Reshaping an antibody against a heavy metal transport protein

The antibody covered a surface made of two helices and their adjoining loops, where small and hydrophobic residues lay among charged side chains. This surface belonged to a heavy metal transport/detoxification protein from the Microgenomates group. All structures and effects on binding described here were computed, not measured.

Target sequence: MFDRLKKMFGKSEAPVGTTTWTAHISGMHCGSCAMNIDSALEELDGVIDAHTDYRSNTLTLRVKAEFSTNLENEKKVREIVAGLGYKMEKVER

Starting antibody variable domains: VH: EVQLVESGGGLVQPGGSLRLSCAASGFTFDVNLIHWVRQAPGKGLEWVSAIFVSSGNTYYADSVKGRFTISRDNSKNTLYLQMNSLRAEDTAVYYCARQEVDEDVVSYREFVWGQGTLVTVSS VL: DIQMTQSPSSLSASVGDRVTITCQASQDVNYRVNWYQQKPGKAPKLLIYDTSNLDTGVPSRFSGSGSGTDFTFTISSLQPEDIATYYCQQYASIKWTFGQGTKVEIK

Computed backbone of the complex, before any changes:
Amino acid sequence: MFDRLKKMFGKSEAPVGTTTWTAHISGMHCGSCAMNIDSALEELDGVIDAHTDYRSNTLTLRVKAEFSTNLENEKKVREIVAGLGYKMEKVER
Amino acid sequence: EVQLVESGGGLVQPGGSLRLSCAASGFTFDVNLIHWVRQAPGKGLEWVSAIFVSSGNTYYADSVKGRFTISRDNSKNTLYLQMNSLRAEDTAVYYCARQEVDEDVVSYREFVWGQGTLVTVSS
Amino acid sequence: DIQMTQSPSSLSASVGDRVTITCQASQDVNYRVNWYQQKPGKAPKLLIYDTSNLDTGVPSRFSGSGSGTDFTFTISSLQPEDIATYYCQQYASIKWTFGQGTKVEIK
Repeated sequence: MFDRLKKMFGKSEAPVGTTTWTAHISGMHCGSCAMNIDSALEELDGVIDAHTDYRSNTLTLRVKAEFSTNLENEKKVREIVAGLGYKMEKVER
Repeated sequence: EVQLVESGGGLVQPGGSLRLSCAASGFTFDVNLIHWVRQAPGKGLEWVSAIFVSSGNTYYADSVKGRFTISRDNSKNTLYLQMNSLRAEDTAVYYCARQEVDEDVVSYREFVWGQGTLVTVSS
Repeated sequence: DIQMTQSPSSLSASVGDRVTITCQASQDVNYRVNWYQQKPGKAPKLLIYDTSNLDTGVPSRFSGSGSGTDFTFTISSLQPEDIATYYCQQYASIKWTFGQGTKVEIK
């Protein structure tokens, strides 16, 4: 039985002017998949952190407010997820 | 037919700059992740940088961050690698390589390489 | 970063011999491993994508297998034109990483 849960820790309370996005990610089958998504998204300017839960197929993305108001930024996130071989469903903010 | 052609390599002094080009044809340019990979003489392959052509999102190896900039001009189907503050260890053949990114065809990937262009950094 | 440890660094074999090259990833890369052939002065040529799928026009004597962290590349019957350096590559992350290469020679 594999009991490898990876959780993101070390973030303090969210600064003023941040928002949280939630999305469903289809195609994930391993925890390493989730780590690769998190790493790739955390390199985007305006992303504070990313946490992908392999078991629930959920991406949680904490972003600066100005990131959230730029409509092109959802496209960037979706493209990165697709580049890793997965599909992001519509983002909920 | 998918083709990538690199150009712009040459001899440059340490601390100098050079811009490489990667001209692309035979595929829908905007649905790609395109990489620069280099190979020092007699050495293995080292990943340098990548760009998502549609969004312009970029990624860099730690060894080149702050010195190299990958970019694209979608009207010309061309990618660029601007290399600044060049060092002797940047001497290599530079390849561009294509990885198809298609949200609807996530199980199939095409990997196409150019022929390479030589960069020599020497006094 | 994901490291790819390739073995051996070089080998020498006779025509008709079976050749095996291995690659171990530092973390689970699922099936996202490619194998390339590179001849002197040429770009790397894709032979195998996604662990085991032959690229178009690649002879059937080439094969790949594995999953997760352990991958194997095989030439079932070495031919003179197979003299080259072979590389494994992961693409499970945006940042590609390659094995150090295996130089294959004929004896």

Numbering runs sequentially along each chain, without a standard antibody scheme. Antibody residues are marked heavy or light, and all others belong to the target. Each variant was made from and compared with the parent sequence, meaning the best design up to that point.

The first variant changed light asparagine 30 to aspartate, and the target was predicted to be engaged better. Light Asn30 had made no lasting contact, whereas the aspartate brushed His29 and Cys33. A carboxylate can accept a hydrogen bond from histidine, which may have helped, although these contacts were faint. The swap was carried forward.

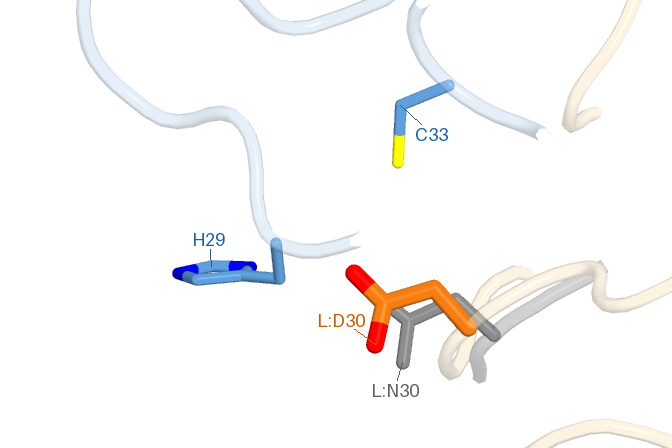
Light asparagine 30 to aspartate near His29 and Cys33, with the old side chain gray, the new one orange and the target's residues blue. These views use one predicted model apiece and draw its polar contacts as dashes; the text goes by what most predictions agree on, which may be fewer bonds.

With heavy phenylalanine 52 changed to valine, predicted binding fell sharply. The ring, in the second heavy loop, had rested on Glu79, Ile80 and Gly83, and without it the antibody could not be placed reliably. Glycine leaves room on a helix for a flat ring, and valine was probably too short to cover that patch.

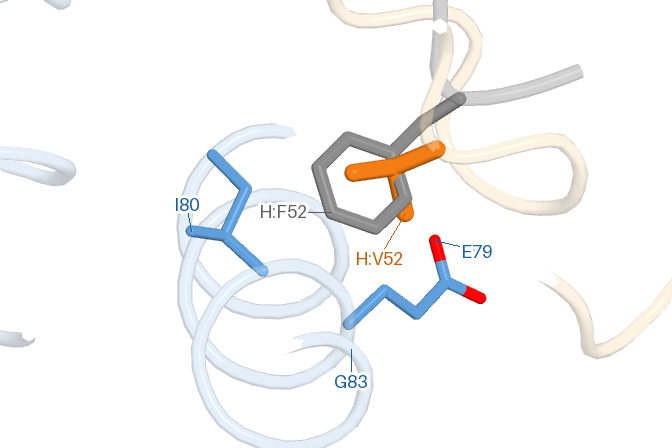
Heavy phenylalanine 52 to valine, with Glu79, Ile80 and Gly83.

For heavy glutamate 103 to leucine, the prediction was essentially unchanged affinity. The glutamate, in the third heavy loop, had only grazed Ala82 and Lys87, while leucine lay against Glu79. The position seemed to tolerate either chemistry, and the parent sequence stayed.

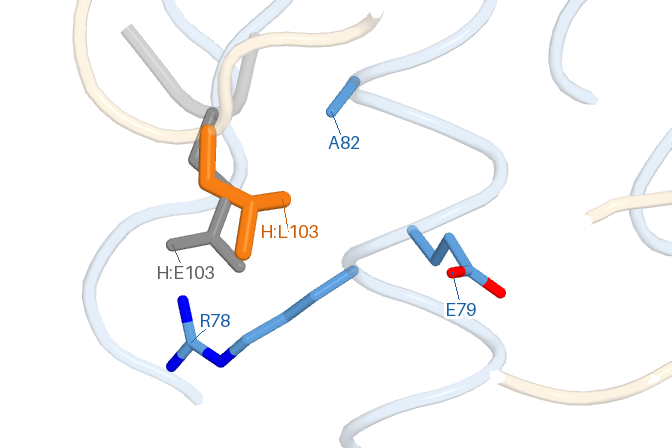
Heavy glutamate 103 to leucine, with Arg78, Glu79 and Ala82.

Changing heavy asparagine 57 to threonine and heavy serine 107 to glycine gave better modelled engagement. Heavy Asn57 had leaned on Lys76, whereas threonine lightly reached Leu44, Lys76 and Ile80, nonpolar surfaces that could suit its methyl group. Neither residue at heavy 107 held a steady contact, though glycine may have freed the loop's backbone. Their contributions could not be separated, and both swaps were kept.

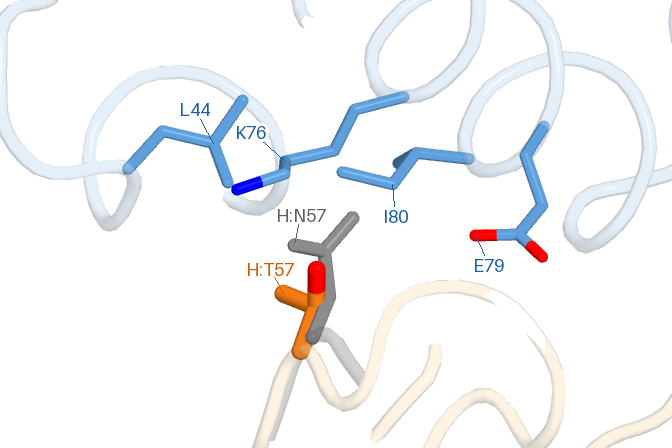
Heavy asparagine 57 to threonine, with Leu44, Lys76, Glu79 and Ile80.

When heavy valine 31 went to asparagine, predicted binding fell. The valine, in the first heavy loop, had packed against Glu79, and asparagine made no lasting contact. Heavy Glu103 gained packing on Arg78, evidently without making up the loss. Even a charged residue such as Glu79 has a hydrocarbon stem, which the valine probably covered.

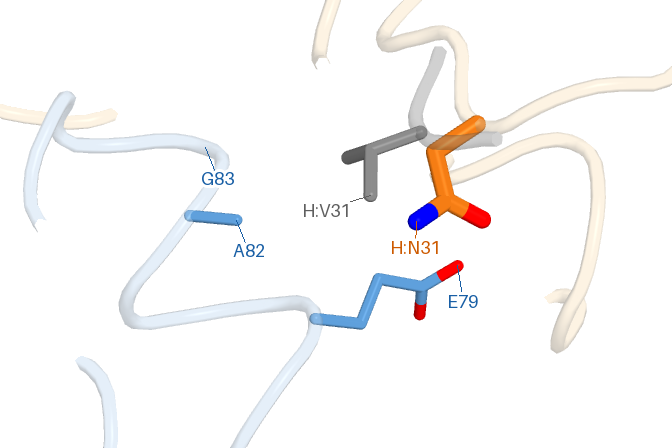
Heavy valine 31 to asparagine, with Glu79, Ala82 and Gly83.

The next variant combined heavy serine 54 to glycine, heavy arginine 109 to glutamate and light alanine 92 to glycine, for a large predicted loss of affinity. Heavy 54 still skimmed Glu79, and light 92 kept its backbone hydrogen bond to Asn36. Heavy 109 stayed near Ala82 and Gly85 at a helix end, where exposed carbonyl oxygens generally favor positive charge over negative. Elsewhere, heavy Tyr59 left Ala40, heavy Glu103 left Ala82 and light Gln27 lost its bond to Ser32. Either the charge reversal or the more flexible glycines could have been responsible.

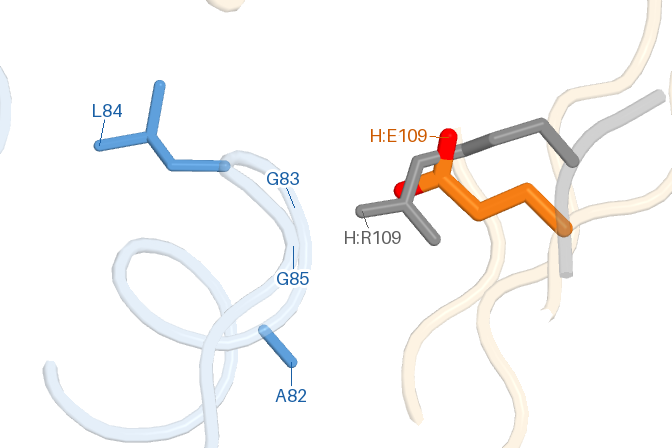
Heavy arginine 109 to glutamate, with Ala82, Gly83, Leu84 and Gly85.

With heavy serine 55 to asparagine and heavy threonine 57 to serine, the target was engaged less well in the model. Asparagine preserved the hydrogen bond to Glu79 and added packing on Lys76, while heavy Ser57 kept the same faint contacts as threonine. Heavy Ser54 also bonded to Glu79, and heavy Glu103 formed a salt bridge with Lys75. These added contacts did not explain the decline.

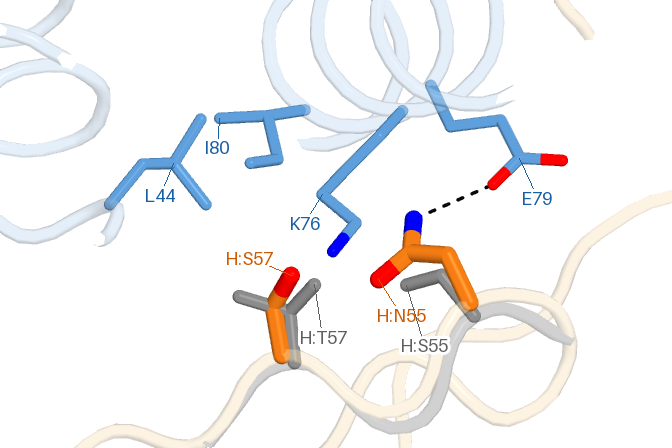
Heavy serine 55 to asparagine and heavy threonine 57 to serine, with Leu44, Lys76, Glu79 and Ile80.

Predicted binding dropped steeply after heavy phenylalanine 52 to tyrosine and light aspartate 28 to phenylalanine. No dependable complex emerged. Tyrosine's hydroxyl may have crowded the patch around Ile80 and Gly83. Light Asp28, however, had lain against Cys30 and bonded through its backbone to Ser32, so a bulky ring there could also have been disruptive.

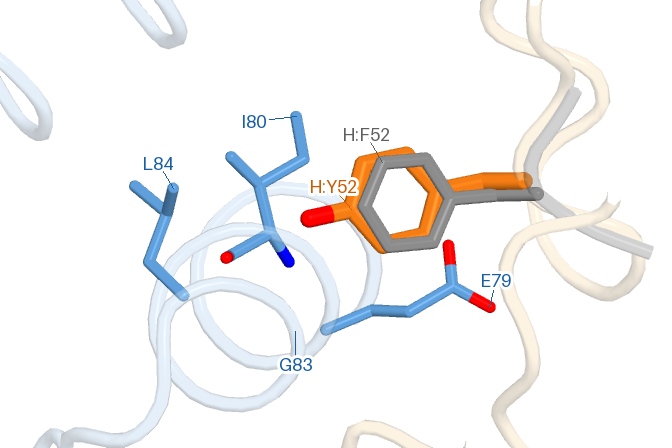
Heavy phenylalanine 52 to tyrosine, laid onto the parent sequence's pose, with Glu79, Ile80, Gly83 and Leu84.

Heavy leucine 33 to isoleucine, paired with heavy phenylalanine 52 to glycine, brought a large computed loss of affinity. Heavy 33 remained a marginal contact near Gly83, while heavy Gly52 merely grazed Glu79. The backbones of heavy Ser54 and heavy Ser55 gained bonds to Glu79, but heavy Val101 lost its packing on Gly83. Given the valine result at heavy 52, the missing ring was the likelier cause.

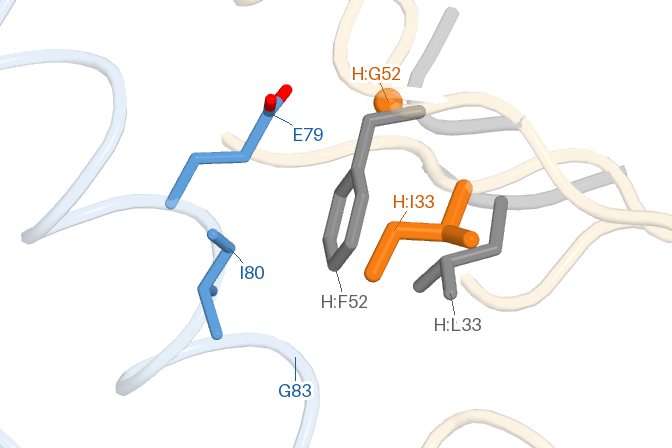
Heavy phenylalanine 52 to glycine and heavy leucine 33 to isoleucine, with Glu79, Ile80 and Gly83.

With heavy serine 55 changed to aspartate alone, predicted engagement was far worse. The serine had hydrogen bonded to Glu79, and the variant had no trustworthy pose. Aspartate normally cannot donate that bond, and its negative charge probably repelled the glutamate.

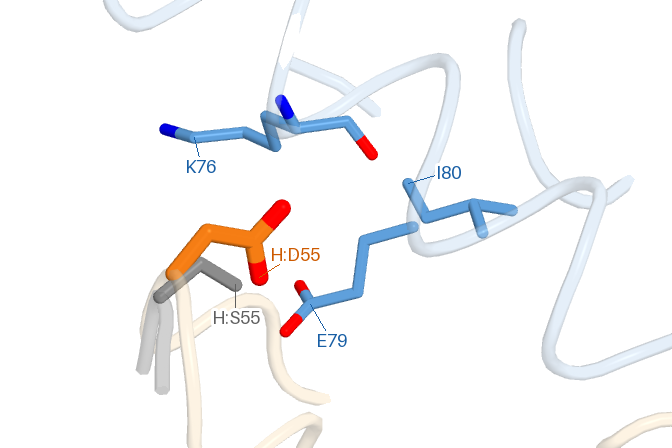
Heavy serine 55 to aspartate, laid onto the parent sequence's pose, with Lys76, Glu79 and Ile80.

Another variant carried heavy leucine 33 to glutamine, heavy tyrosine 59 to aspartate and light isoleucine 94 to glutamate. Modelled binding fell sharply, and the placement became uncertain. Heavy Leu33 had sat near Gly83, heavy Tyr59 had covered Ala40 and Glu43, and light Ile94 had rested on Leu84. Putting polar and acidic groups against this largely nonpolar stretch, with Glu43 nearby, was plausibly costly, though no single swap could be blamed.

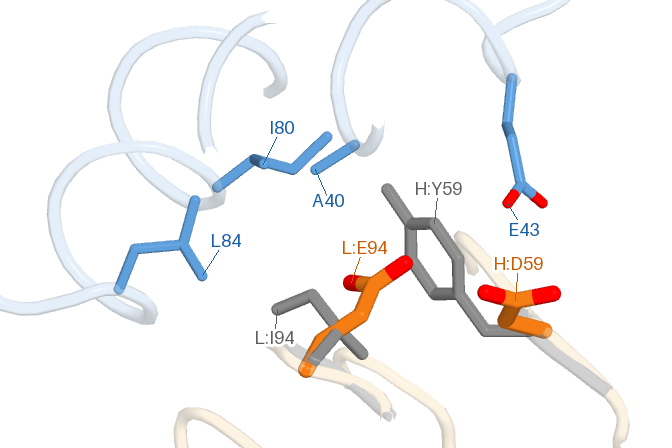
Light isoleucine 94 to glutamate and heavy tyrosine 59 to aspartate, laid onto the parent sequence's pose, with Ala40, Glu43, Ile80 and Leu84.

For heavy phenylalanine 52 to leucine with light arginine 32 to tyrosine, the prediction was a large loss of affinity, and no reliable arrangement was found. Leucine was hydrophobic but lacked the flat face that had covered Gly83. Light Arg32 had bonded to the backbone of Leu84 and Gly85 and packed on Tyr86, a role that a rigid, uncharged tyrosine might struggle to fill.

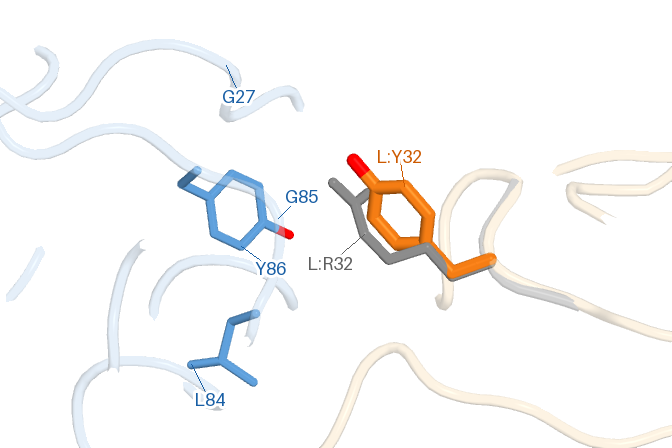
Light arginine 32 to tyrosine, laid onto the parent sequence's pose, with Gly27, Leu84, Gly85 and Tyr86.

Light glutamine 27 to leucine and light aspartate 28 to lysine, both in the first light loop, left the target less well engaged in the prediction. Lysine retained the packing on Cys30 and the backbone bond to Ser32. Leucine could not reproduce the glutamine's hydrogen bond to Ser32, the clearest loss, although the charge reversal may also have mattered.

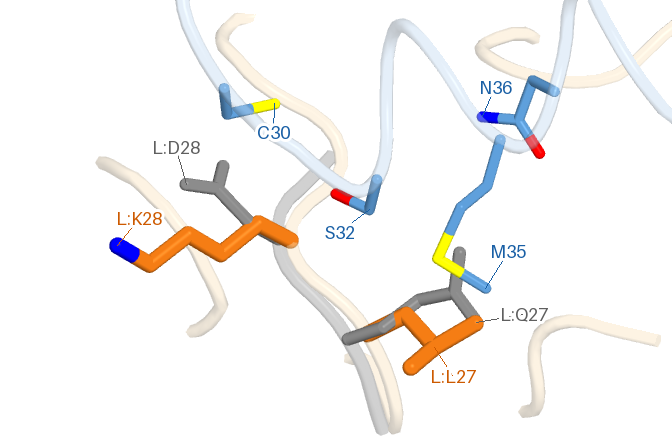
Light aspartate 28 to lysine and light glutamine 27 to leucine, with Cys30, Ser32, Met35 and Asn36.

With heavy valine 106 to leucine, light arginine 32 to serine and light isoleucine 94 to proline, computed binding fell a long way. Leucine turned a faint contact into packing on Tyr86 and Lys87, and proline reached Ala40 as well as Leu84. Serine, however, lost all of the arginine's contacts, and light Gln27 let go of Ser32. The lost bonds to the backbone of Leu84 and Gly85 may have outweighed the new packing.

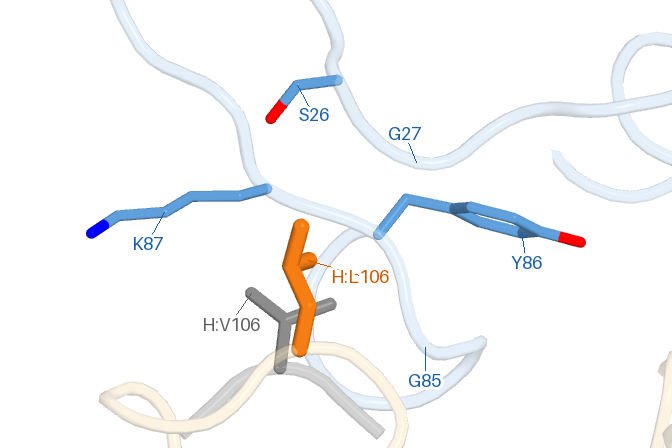
Heavy valine 106 to leucine, with Gly85, Tyr86 and Lys87.

Heavy serine 54 to threonine, light aspartate 30 to valine and light isoleucine 94 to leucine together gave a predicted loss of affinity. Heavy 54 still skimmed Glu79, and light 94 still rested on Leu84. In the parent sequence, light Asp30 hydrogen bonded to His29, whereas valine only brushed Cys30 and Cys33. That missing bond was a plausible cause, consistent with the earlier gain from aspartate.

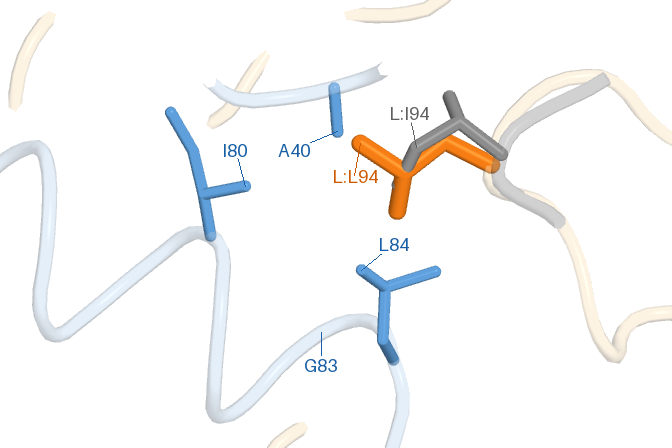
Light isoleucine 94 to leucine, with Ala40, Ile80, Gly83 and Leu84.

With heavy tyrosine 59 to proline, heavy valine 101 to isoleucine and heavy arginine 109 to tyrosine, modelled engagement was much worse. Isoleucine extended its packing from Gly83 to Ala82, and heavy Tyr109 bonded to the backbone of Ala82 and Gly85. Proline, though, gave up the contacts with Ala40 and Glu43, and heavy Phe52 slipped off Gly83. Removing the ring and constraining the backbone at heavy 59 may have unsettled the neighboring loop.

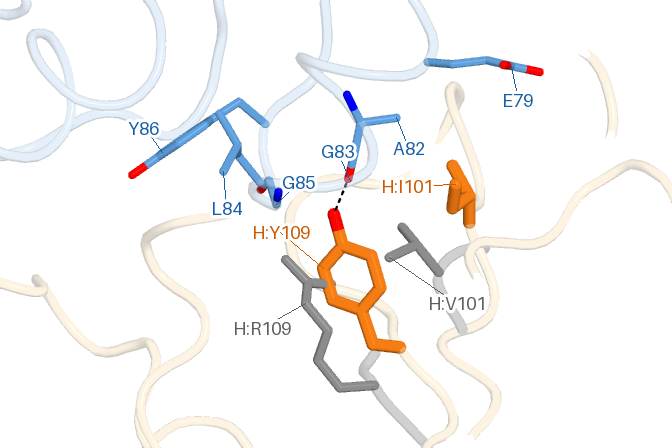
Heavy arginine 109 to tyrosine and heavy valine 101 to isoleucine, with Ala82, Gly83 and Gly85.

After heavy serine 55 to threonine, heavy tyrosine 59 to phenylalanine and light tyrosine 91 to threonine, predicted binding rose. Heavy Thr55 kept the hydrogen bond to Glu79 and added packing on Lys75, Lys76 and Glu79. Heavy Phe59 gave up the bond to the Ala40 backbone but stayed on Ala40 and Glu43 and reached Ile80. Light 91 had no steady contact before or after, and light Arg32 lost its packing on Tyr86. Closer nonpolar packing may explain the gain, but no swap was tested alone. All three were carried forward.

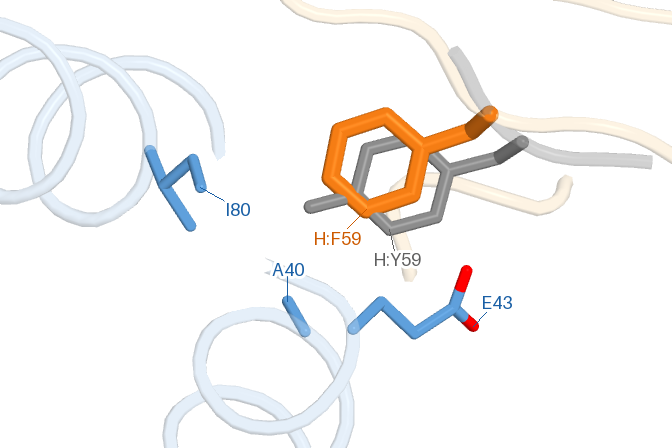
Heavy tyrosine 59 to phenylalanine, with Ala40, Glu43 and Ile80.

For heavy glutamate 103 to leucine with light arginine 32 to lysine, predicted affinity was about the same. Leucine traded packing on Ala82 for Arg78 and Glu79. Lysine kept the bond to the Leu84 backbone and added one to Tyr86, suggesting that either long, positive side chain could serve. Neither swap was adopted.

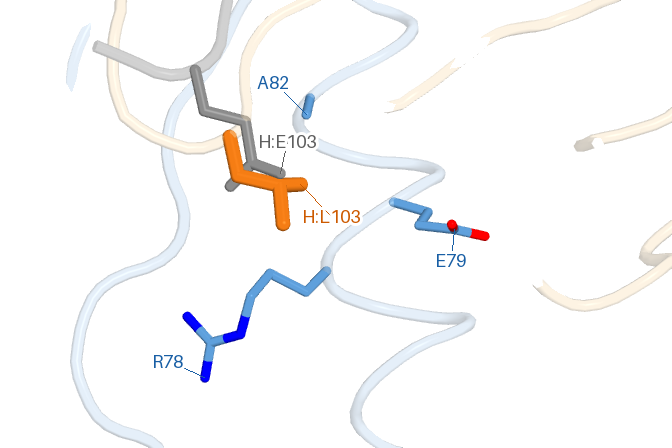
Heavy glutamate 103 to leucine, with Arg78, Glu79 and Ala82.

The best design overall therefore carried heavy Thr55, Thr57, Phe59 and Gly107, with light Asp30 and Thr91. It was predicted to bind far better than the starting antibody. In its confidently modelled interface, heavy Gly107 made a backbone-to-backbone hydrogen bond with Gly85, light Lys95 formed a salt bridge with Glu43, and light Asp30 lay against Cys33.

Final antibody variable domains: VH: EVQLVESGGGLVQPGGSLRLSCAASGFTFDVNLIHWVRQAPGKGLEWVSAIFVSTGTTFYADSVKGRFTISRDNSKNTLYLQMNSLRAEDTAVYYCARQEVDEDVVGYREFVWGQGTLVTVSS VL: DIQMTQSPSSLSASVGDRVTITCQASQDVDYRVNWYQQKPGKAPKLLIYDTSNLDTGVPSRFSGSGSGTDFTFTISSLQPEDIATYYCQQTASIKWTFGQGTKVEIK

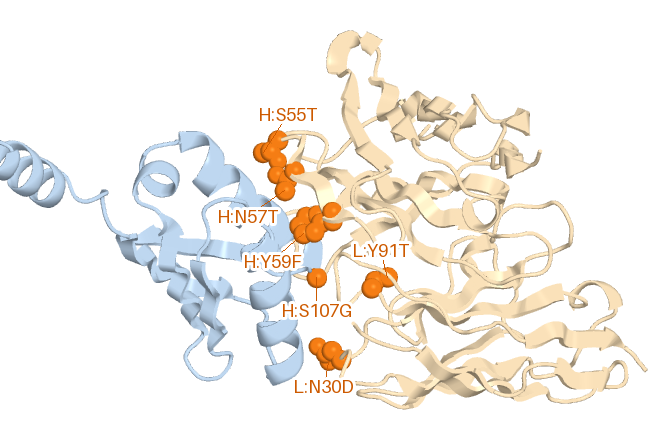
The whole final complex, with the target pale blue, the antibody pale orange and the side chains that differ from the start as orange spheres.

Taken together, the predictions favored nonpolar cover across the two helices: phenylalanine at heavy 52 on Glu79, Ile80 and Gly83, an aromatic ring at heavy 59 on Ala40 and Glu43, valine at heavy 31, and a hydrophobic residue at light 94 on Leu84. Around this center they favored a small hydroxyl residue at heavy 55 for Glu79, arginine or lysine at light 32 for the Leu84 backbone, aspartate at light 30 near His29 and Cys33, and glutamine at light 27 for Ser32. Several of these preferences rested on combined swaps and were less certain, while heavy 103 accepted glutamate or leucine. The predictions argued against replacing heavy Phe52, placing an acid beside Glu79 at heavy 55, charging the nonpolar center, or giving up established hydrogen bonds for extra packing at the rim.